The target here is phosphohistidine phosphatase, a bacterial enzyme that removes phosphate from phosphorylated histidine, and the binder is a small helical protein of 73 residues. Whether any change strengthened or weakened binding was judged by computation, and the structures were computed too; nothing described here was measured.

Target sequence: MALMDLILWRHAEAEEGSPDIQRALTEKGHKQAKKMAQWLKARLPEDARILVSPAVRAQQTASALMQDFITVDEIAPEATPQAVLKAAGWPRAGGTVLIVGHQPTLGRVIGQLLTQENESWSVKKGAVWWLCNRKRGNTSETILRASIAPDLL

Starting binder sequence: NQELERLLDMARNLPLEEAMRIYDQLLELAKQNPEYEEAYKAYIRVLDRKQDELDTREEEARARGEGPDAARQ

Predicted complex (target, then binder):
Amino acid sequence: MALMDLILWRHAEAEEGSPDIQRALTEKGHKQAKKMAQWLKARLPEDARILVSPAVRAQQTASALMQDFITVDEIAPEATPQAVLKAAGWPRAGGTVLIVGHQPTLGRVIGQLLTQENESWSVKKGAVWWLCNRKRGNTSETILRASIAPDLL
Amino acid sequence: NQELERLLDMARNLPLEEAMRIYDQLLELAKQNPEYEEAYKAYIRVLDRKQDELDTREEEARARGEGPDAARQ
Repeated sequence: MALMDLILWRHAEAEEGSPDIQRALTEKGHKQAKKMAQWLKARLPEDARILVSPAVRAQQTASALMQDFITVDEIAPEATPQAVLKAAGWPRAGGTVLIVGHQPTLGRVIGQLLTQENESWSVKKGAVWWLCNRKRGNTSETILRASIAPDLL
Repeated sequence: NQELERLLDMARNLPLEEAMRIYDQLLELAKQNPEYEEAYKAYIRVLDRKQDELDTREEEARARGEGPDAARQ
């Protein structure tokens, strides 16, 4: 029995520039986001909650998937792994939560959930890591359901 | 400020794995001391850019038929 699904989506390739929060996606970044959005649309439940960093690059990435998502200041580029997990309601929020966020934070979240160690995993620009927490007797386990990057689509 | 600039310069020249160890230290300091929050934020931006550069090199090497080790050169 699944307690929740957590999907981590790193924003696609962004332009250089300042201020950092305003950096927009490149033309390549928009293509990356579109490819991944098509993959997600085919698999994402209708009631998924989509939480997006206030950074323009994250907003634009999410916009490839849908227009009506929730902007969450707590998952901005400087967010801690704990802030991301709290925003998602891990481990028992129910349903599916999709986070559009940033490295190195997403890689740290993945490391904590899969290895319970303080290691960082590489999350490519525009890539998705799909995790599930489910019941196992009196405990729970984390399952990696998928990891996919735009260049494989 | 002077120490922050030194830290940021060091991070730019370190391998990503080494730079991530310093991130762990800064994260812990910032949790306990608000005065380190700006240093943490600045460091995160350096790491984000560093990872983007490595991702780009790896992507280019793969397009040429090379392995990931070539991208790290």

The starting design was modelled with two helices against the target. From helix 2, the binder's M20 and Y23 packed on the target's P104 and R108, D24 formed a salt bridge with R108, and L27 rested on T80. Helix 3 supplied the longer contact surface. Near its beginning, Y40 and K41 met the target's E78, while I44 and L47 packed on P104. Further along, Q51 hydrogen-bonded to Q103, and the acids D48, D52 and D55 faced a basic patch that included R10, R23 and K124. Binder residues R45 and R49 paired with the target's acidic D20 and E16. Near the far end, E59 paired with K28 but also lay close to the like-charged E13.

The first variant combined two changes on helix 2, Y to D at position 23 and K to Q at position 31. It was a poorer predicted binder than the starting design, which remained the best design so far. Y23 had packed on the target's P104 and R108, whereas K31 had made only slight contact with Q82. The variant's placement was uncertain, so its new contacts could not be read. A likely reason is the loss of the tyrosine's broad aromatic surface beside P104, which a small acid cannot replace, but the paired changes leave their separate effects unresolved.

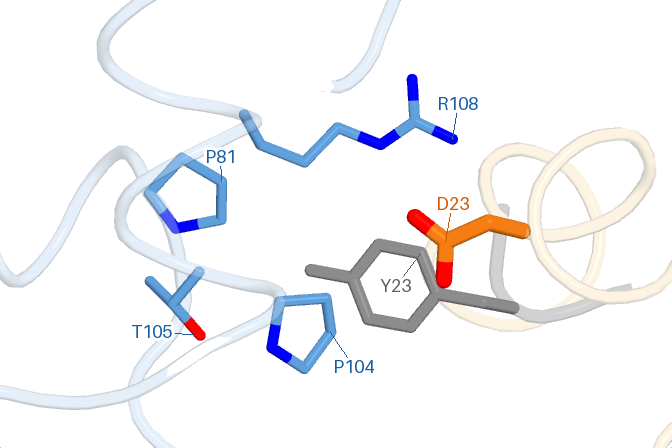
Y to D at binder position 23, with the old side chain in gray, the new one in orange and the target's P81, P104, T105 and R108 in blue; the variant is laid onto the earlier design's pose. These views use one predicted model apiece and draw its polar contacts as dashes; only those that persist from model to model count as bonds in the text.

The next variant, also built on the starting design, carried D to K at position 48 and E to Q at position 59, both on helix 3. Predicted affinity fell, and the starting design was kept. D48 had formed salt bridges with the target's R10 and R23; E59 had paired with K28 while sitting near E13. The model gave no dependable position for either new side chain. Lysine at position 48 would place positive charge against arginines, a plausible source of repulsion, though the loss of charge at position 59 may have contributed as well.

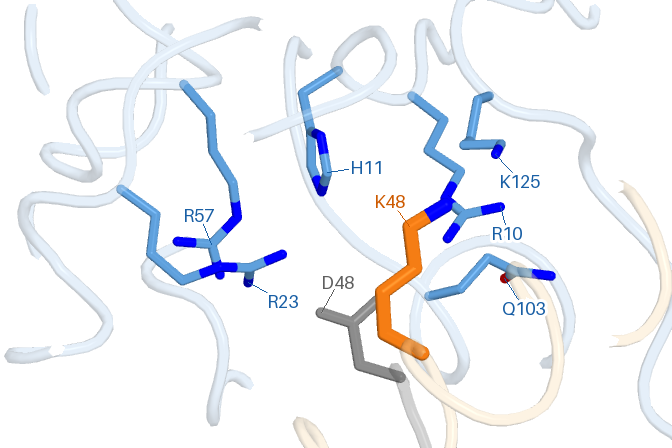
D to K at binder position 48, laid onto the earlier design's pose, with the target's R10, H11, R23, R57, Q103 and K125.

A single change followed in the middle of helix 3: Q to I at position 51. The modelled interface improved, and this variant became the best design so far. Q51 had hydrogen-bonded to the target's Q103 and packed against it. I51 gave up that hydrogen bond but packed on both Q103 and P104, and L27 on helix 2 gained contact with P81. The probable benefit is that a greasy side chain suits the nonpolar surface of P104 better than an amide does.

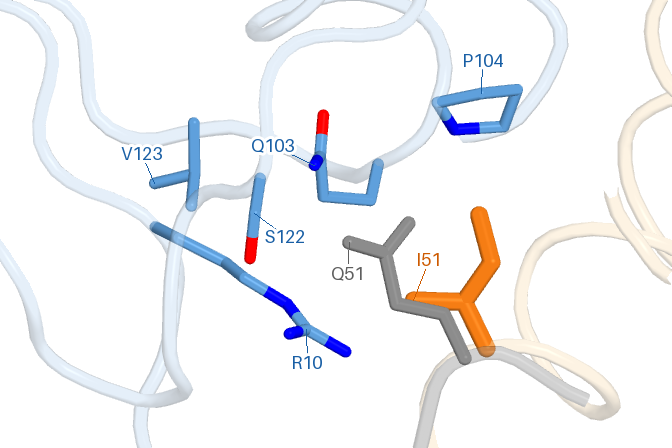
Q to I at binder position 51, with the target's R10, Q103, P104, S122 and V123.

On this new background, L to N at position 27 was joined with D to H at position 48. The pair was predicted to be strongly deleterious, and the design with I51 was retained. Before the changes, L27 packed on the target's T80 and P81, and D48 formed a salt bridge with R57. Neither replacement could be placed reliably. Asparagine is more polar than leucine, and histidine lacks aspartate's negative charge, so both changes plausibly removed something useful; the variant cannot say which mattered more.

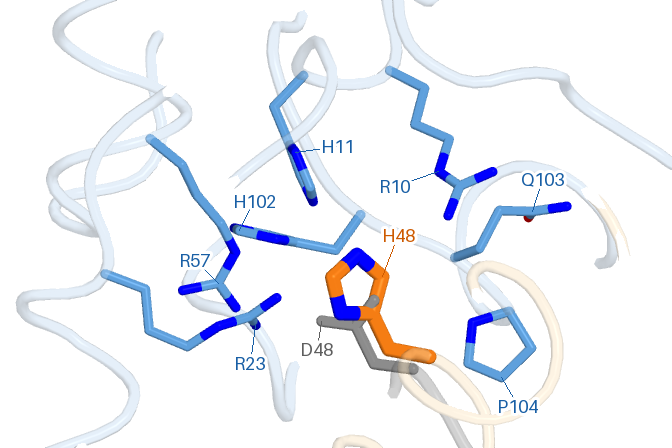
D to H at binder position 48, laid onto the earlier design's pose, with the target's R10, H11, R23, R57, H102, Q103 and P104.

D to H at position 52, one helical turn beyond position 48, was then tried alone. Computed binding went down sharply, so the best design so far did not change. D52 had been modelled in salt bridges with the target's R23 and K125, and no trustworthy contacts were available for H52. Here the effect belongs to one substitution. The simplest inference is that this basic surface favors a negative charge, which histidine does not provide.

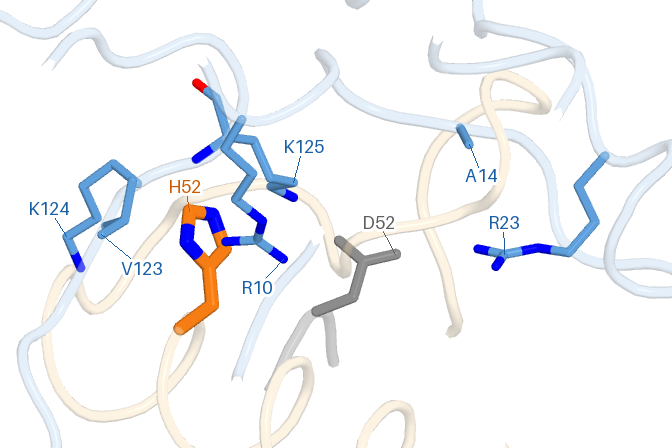
D to H at binder position 52, laid onto the earlier design's pose, with the target's R10, A14, R23, V123, K124 and K125.

Two conservative changes came next: D to E at position 24 on helix 2 and I to L at position 44 on helix 3. Despite their modest chemistry, they made a much poorer predicted binder, and the earlier design was kept. D24 had paired with the target's R108 and packed on N118; I44 had packed on E78 and P104. The variant had no well-defined placement. Glutamate keeps the charge but is longer, and leucine keeps the greasy character but has a different shape, so fit may have suffered at either site, or at both.

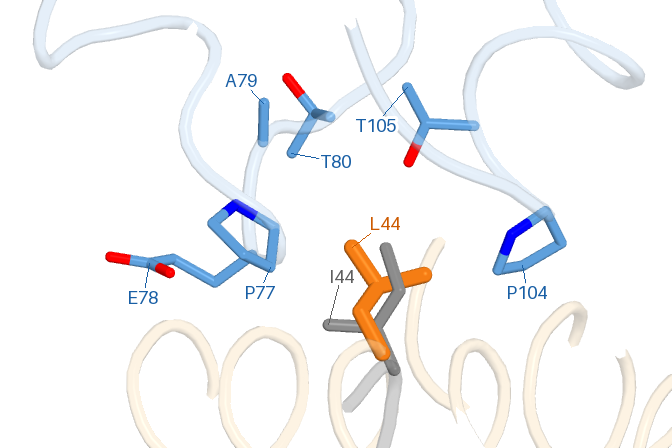
I to L at binder position 44, with the target's P77, E78, A79, T80, P104 and T105.

The next variant returned to position 48 with a single change, D to F. Predicted affinity fell by a large margin, leaving the I51 design in place. The salt bridge between D48 and the target's R57 was the contact at stake, and the model did not show convincingly what F48 would do instead. Phenylalanine is bulky and uncharged, so it could not balance the arginine's positive charge. That is the likeliest reason for the decline.

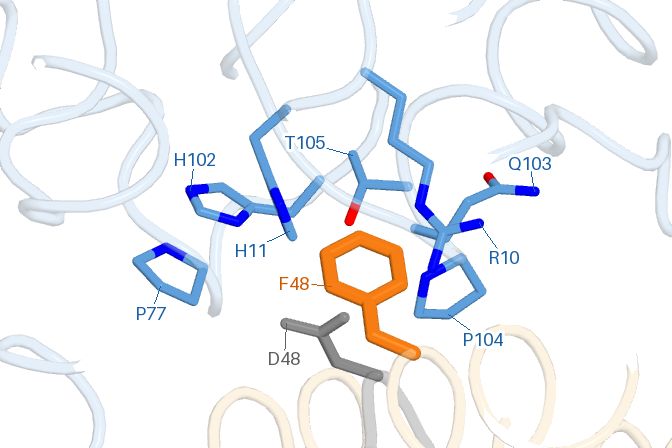
D to F at binder position 48, laid onto the earlier design's pose, with the target's R10, H11, P77, H102, Q103, P104 and T105.

D to A at position 24 was combined with D to E at position 55. Together they were predicted to be severely deleterious, and neither was carried forward. D24 had engaged the target's R108 and N118, while D55 had formed salt bridges with R10 and K124. The new arrangement remained unclear. Alanine removed the acid facing R108 altogether, whereas glutamate preserved the charge at position 55, so the alanine is a natural suspect. The extra length at position 55 cannot be excluded, however.

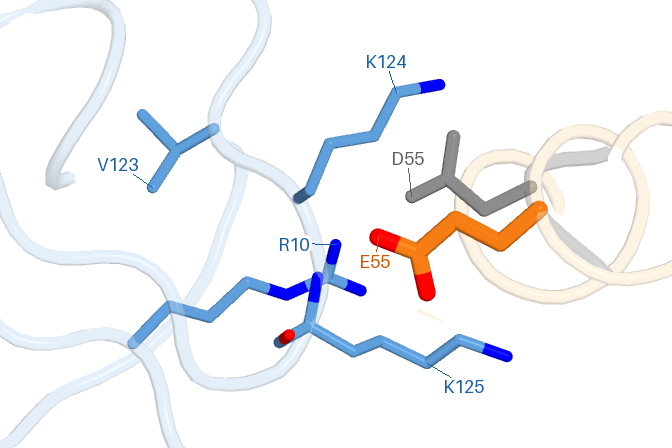
D to E at binder position 55, laid onto the earlier design's pose, with the target's R10, V123, K124 and K125.

K to Y at position 41, near the start of helix 3, was tested alone. The modelled interface deteriorated, and the best design so far stayed the same. This time the new side chain was placed with some assurance: Y41 still packed on the target's E78, just as K41 had. Elsewhere, L27 lost its packing on P81. Exchanging a positive side chain for a neutral one beside an acid may explain part of the decline, even though the listed contact at position 41 survived.

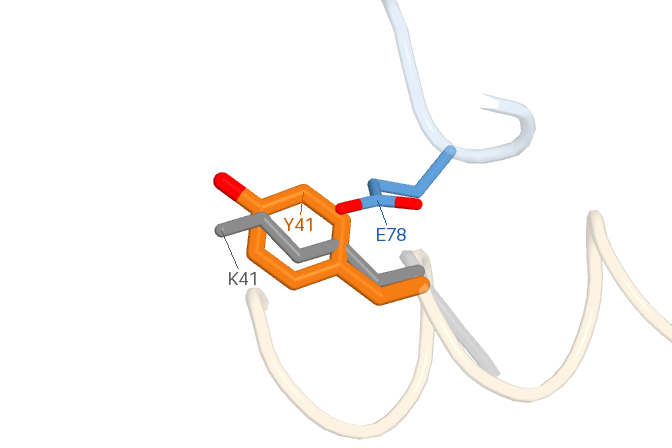
K to Y at binder position 41, with the target's E78.

The next change was E to K at position 59, toward the far end of helix 3. Computed binding dropped heavily, and E59 was retained. This glutamate was in a mixed setting, paired with the target's K28 and K125 but near the acidic E13. Lysine might have been expected to ease the conflict with E13, yet it would also have faced two positive residues. No reliable contacts emerged for K59; repulsion from those lysines is the plausible explanation.

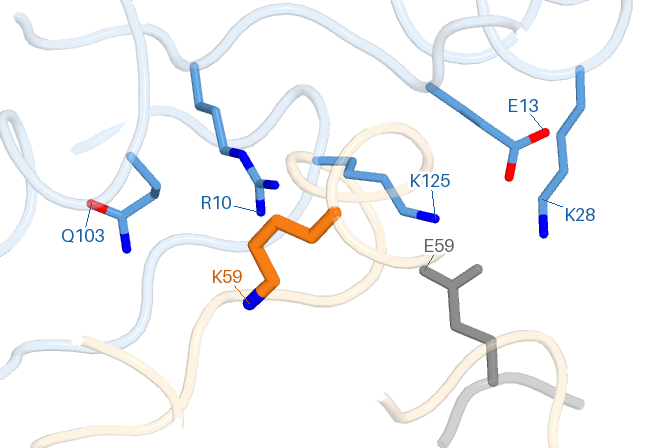
E to K at binder position 59, laid onto the earlier design's pose, with the target's E13, K28 and K125, along with R10 and Q103.

Positions 24 and 44 were then changed together again, this time D to H and I to Y. The result was a far poorer predicted binder, so the earlier residues stayed. D24 had supplied the salt bridge to the target's R108 and touched N118, and I44 had covered part of E78 and P104. The model left the variant's contacts unsettled. Histidine weakens the charge match with R108, and tyrosine is much larger than isoleucine; either change could have done the damage.

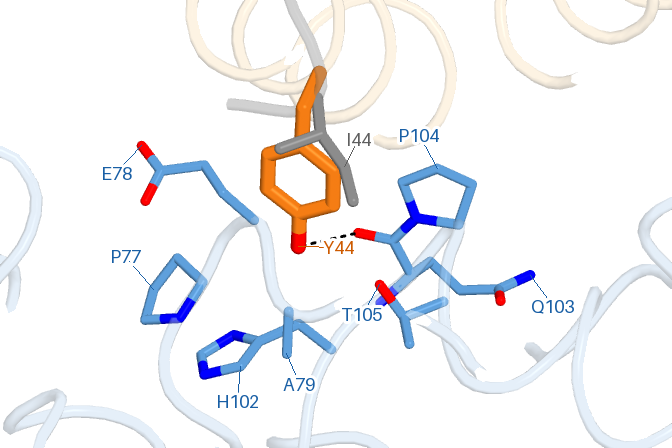
I to Y at binder position 44, with the target's P77, E78, A79, H102, Q103, P104 and T105.

Position 51, now isoleucine, was changed to threonine with nothing else altered. This was predicted to be markedly deleterious, and I51 was kept. The isoleucine had packed on the target's Q103 and P104, but no comparable contacts could be assigned with confidence to T51. Threonine is smaller and more polar, so it probably offered P104 less nonpolar surface. Like the earlier exchange of glutamine for isoleucine, this result favors a greasy side chain here.

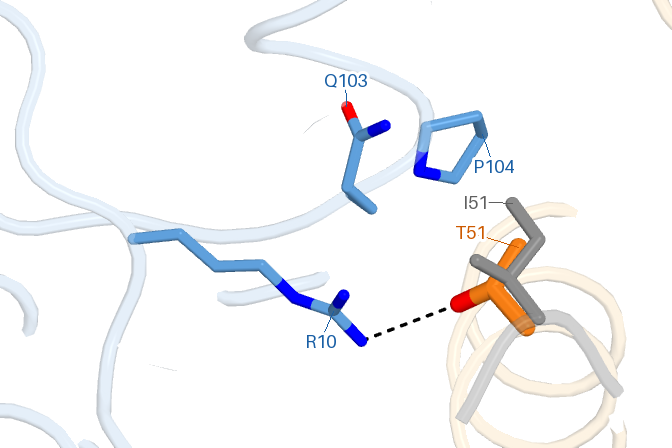
I to T at binder position 51, with the target's R10, Q103 and P104.

A double change put acids at two greasy positions: M to D at 20 and I to D at 44. Predicted affinity fell steeply, and the best design so far was unaffected. M20 had packed on the target's P104, R108 and S120 from helix 2, while I44 had packed on E78 and P104 from helix 3. The variant could not be positioned securely. Both aspartates would sacrifice nonpolar contact with P104, and D44 would also bring negative charge near E78, but their shares of the loss cannot be separated.

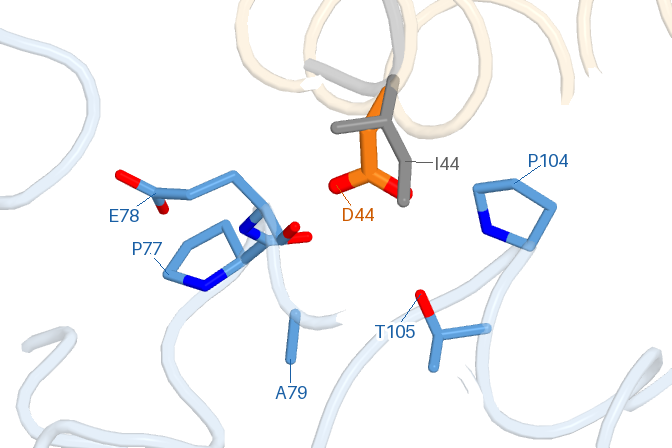
I to D at binder position 44, laid onto the earlier design's pose, with the target's P77, E78, A79, P104 and T105.

E to Q at position 59 was now tested without a partner. It was far poorer in predicted binding than the best design so far, which kept its glutamate. Glutamine is close to glutamate in size but carries no charge, so this was a fairly direct test of the salt bridges to the target's K28 and K125. Q59 had no clear placement. The inference is that attraction to the lysines outweighed any relief gained by removing a negative charge near E13.

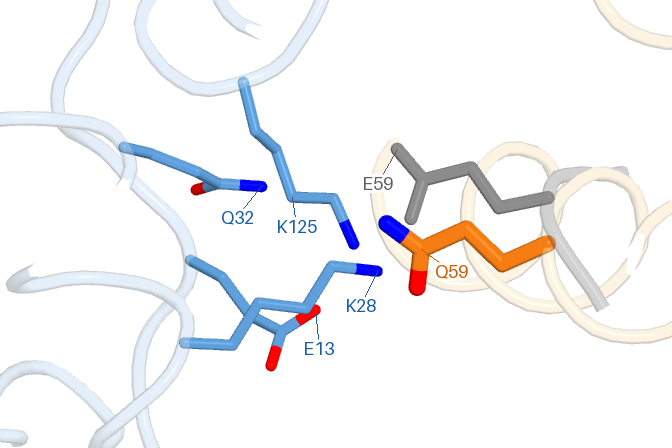
E to Q at binder position 59, laid onto the earlier design's pose, with the target's E13, K28, Q32 and K125.

The following variant joined I to A at position 44 with I to Y at position 51. The modelled interface became far worse, and both isoleucines were retained. A44 made only glancing contact with the target's P77, E78 and P104. Y51 kept the packing on Q103 and P104 and even added a hydrogen bond to S120. Across the interface, however, M20 lost its packing on S120 and Y23 its packing on R108. The bulk of Y51 may have disturbed these neighbors, but the smaller A44 was changed at the same time.

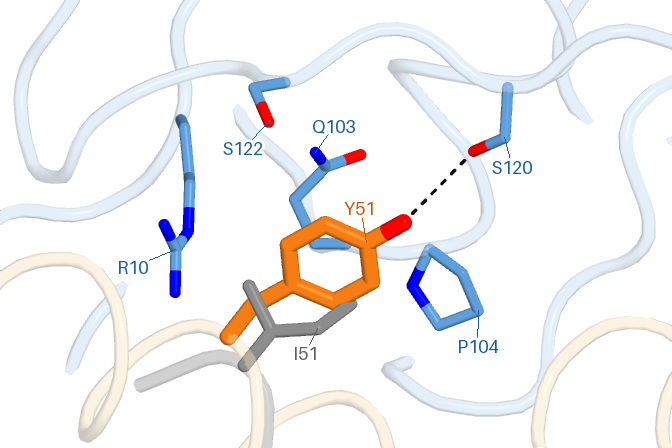
I to Y at binder position 51, with the target's R10, Q103, P104, S120 and S122.

D to Q at position 24 provided a test of that position by itself. Computed binding went down greatly, and D24 remained. The aspartate had formed a salt bridge with the target's R108 and packed on N118, while Q24's contacts could not be established. Glutamine is polar but neutral, so the missing negative charge is the most economical explanation. Because nothing else was altered, the penalty can be assigned to this position.

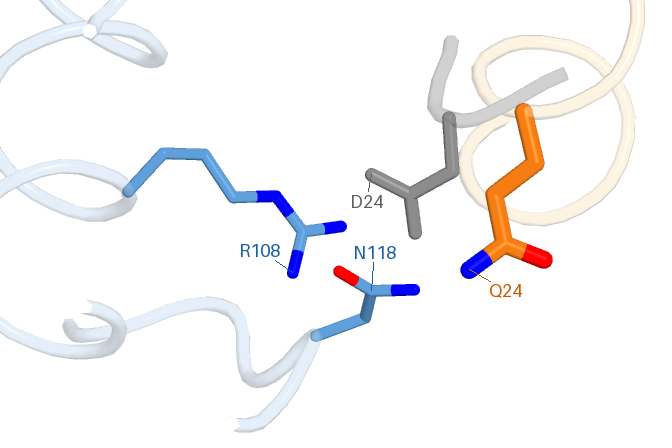
D to Q at binder position 24, laid onto the earlier design's pose, with the target's R108 and N118.

Next came K to Q at position 31 on helix 2 and E to R at position 53 on helix 3. Together they made a better predicted binder, and the pair was carried forward in the new best design so far. K31 had only brushed the target's Q82, whereas Q31 formed a hydrogen bond to it. E53 had been close to the like-charged E16; R53 formed a salt bridge with that residue. Y40 also gained a hydrogen bond to the backbone of A79, and R45 a salt bridge with E78, although M20 lost packing on R108 and S120. Replacing repulsion with attraction at E16 is a plausible contribution, but the gain belongs to the pair.

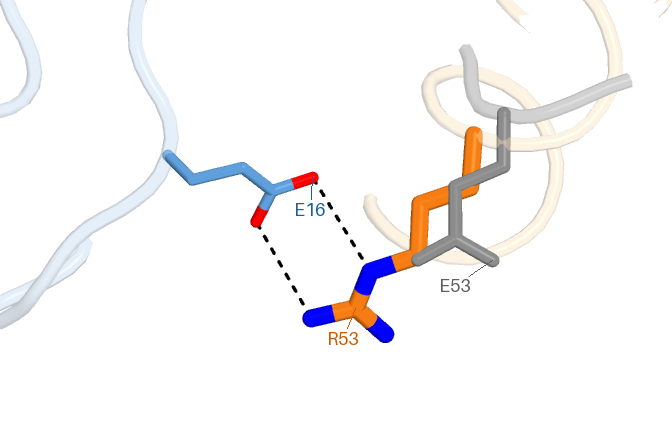
E to R at binder position 53, with the target's E16.

On that background, E to D at position 28 accompanied I to F at position 44. The variant was a much poorer predicted binder, and neither change was kept. Position 28 had no steady target contact before or after. F44 reached more of the target than I44 had, packing on P77, E78, Q103 and P104. Yet Y40 lost its packing on T80, R53 its salt bridge with E16, and E59 its salt bridge with K125, while D52 and D55 gained contacts with K125. The larger aromatic ring may have fitted poorly despite touching more residues; the contacts alone do not settle the matter.

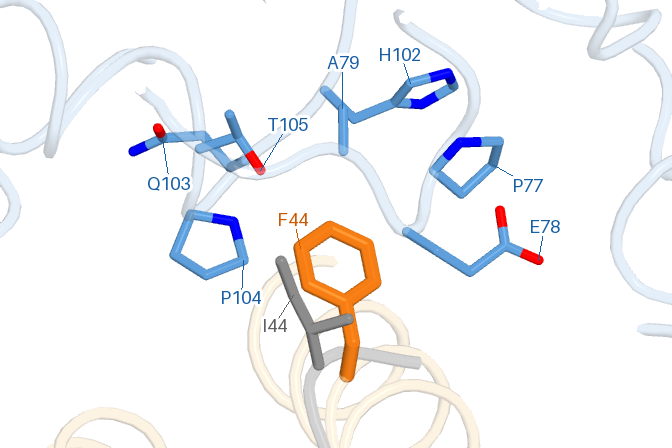
I to F at binder position 44, with the target's P77, E78, A79, H102, Q103, P104 and T105.

The last variant combined Y to F at position 40 with I to A at position 44. Predicted affinity rose, and both changes were carried forward. F40 kept its packing on the target's T80 but lost the hydrogen bond that Y40 had made to the backbone of A79. A44 still packed on E78 but no longer on P104. On contacts alone, this looks like a loss, so they do not explain the improvement. A smaller side chain at position 44 may simply have fitted better alongside F40, but neither change was tested alone in this background.

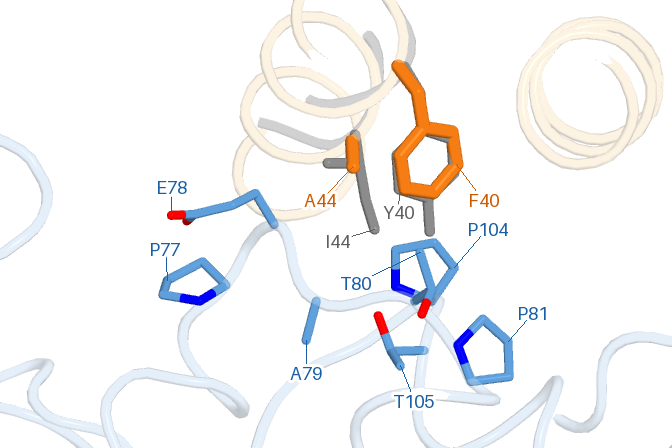
Y to F at position 40 and I to A at position 44 of the binder, with the target's P77, E78, A79, T80, P81, P104 and T105.

This last variant was the overall best, with a large predicted improvement over the starting design. It carried five changes: K31Q, Y40F, I44A, Q51I and E53R.

Final binder sequence: NQELERLLDMARNLPLEEAMRIYDQLLELAQQNPEYEEAFKAYARVLDRKIDRLDTREEEARARGEGPDAARQ

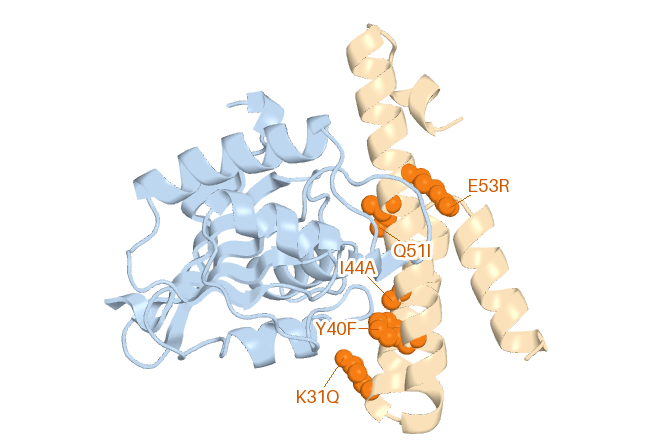
The whole final complex, with the target in pale blue, the binder in pale orange and the side chains that differ from the starting design as orange spheres.

Taken together, the predictions favor a binder that matches this target's charges while keeping compact, greasy contacts around P104. The clearest lesson concerns the acids. Single changes at positions 24, 48, 52 and 59 favored keeping D24 opposite the target's R108, D48 and D52 facing its basic patch, and E59 near K28. Neutral or positive replacements there are best avoided. D55 also faced R10, but its only change was paired with another, so its importance is less certain.

Position 51 favors isoleucine: glutamine and threonine were both poorer when compared directly, and tyrosine was part of a much poorer pair. M20, Y23 and L27 offer nonpolar surface to P104 or the nearby T80 and P81. Polar or acidic replacements fared badly there, but always alongside another change. Position 44 calls for caution, because alanine appeared in both a much poorer pair and the final improvement. Larger aromatic residues and aspartate also appeared only in unfavorable pairs.

Where the target is acidic, the predictions lean toward positive charge. K41 was favored over tyrosine near E78, and R53 facing E16 belonged to an improved pair. Q31, which hydrogen-bonded to Q82, came with that same pair, so its own value remains open. A final caution is that more contacts did not always mean better predicted binding: F44 touched more of the target in a poorer variant, while F40 and A44 gave up contacts in a better one.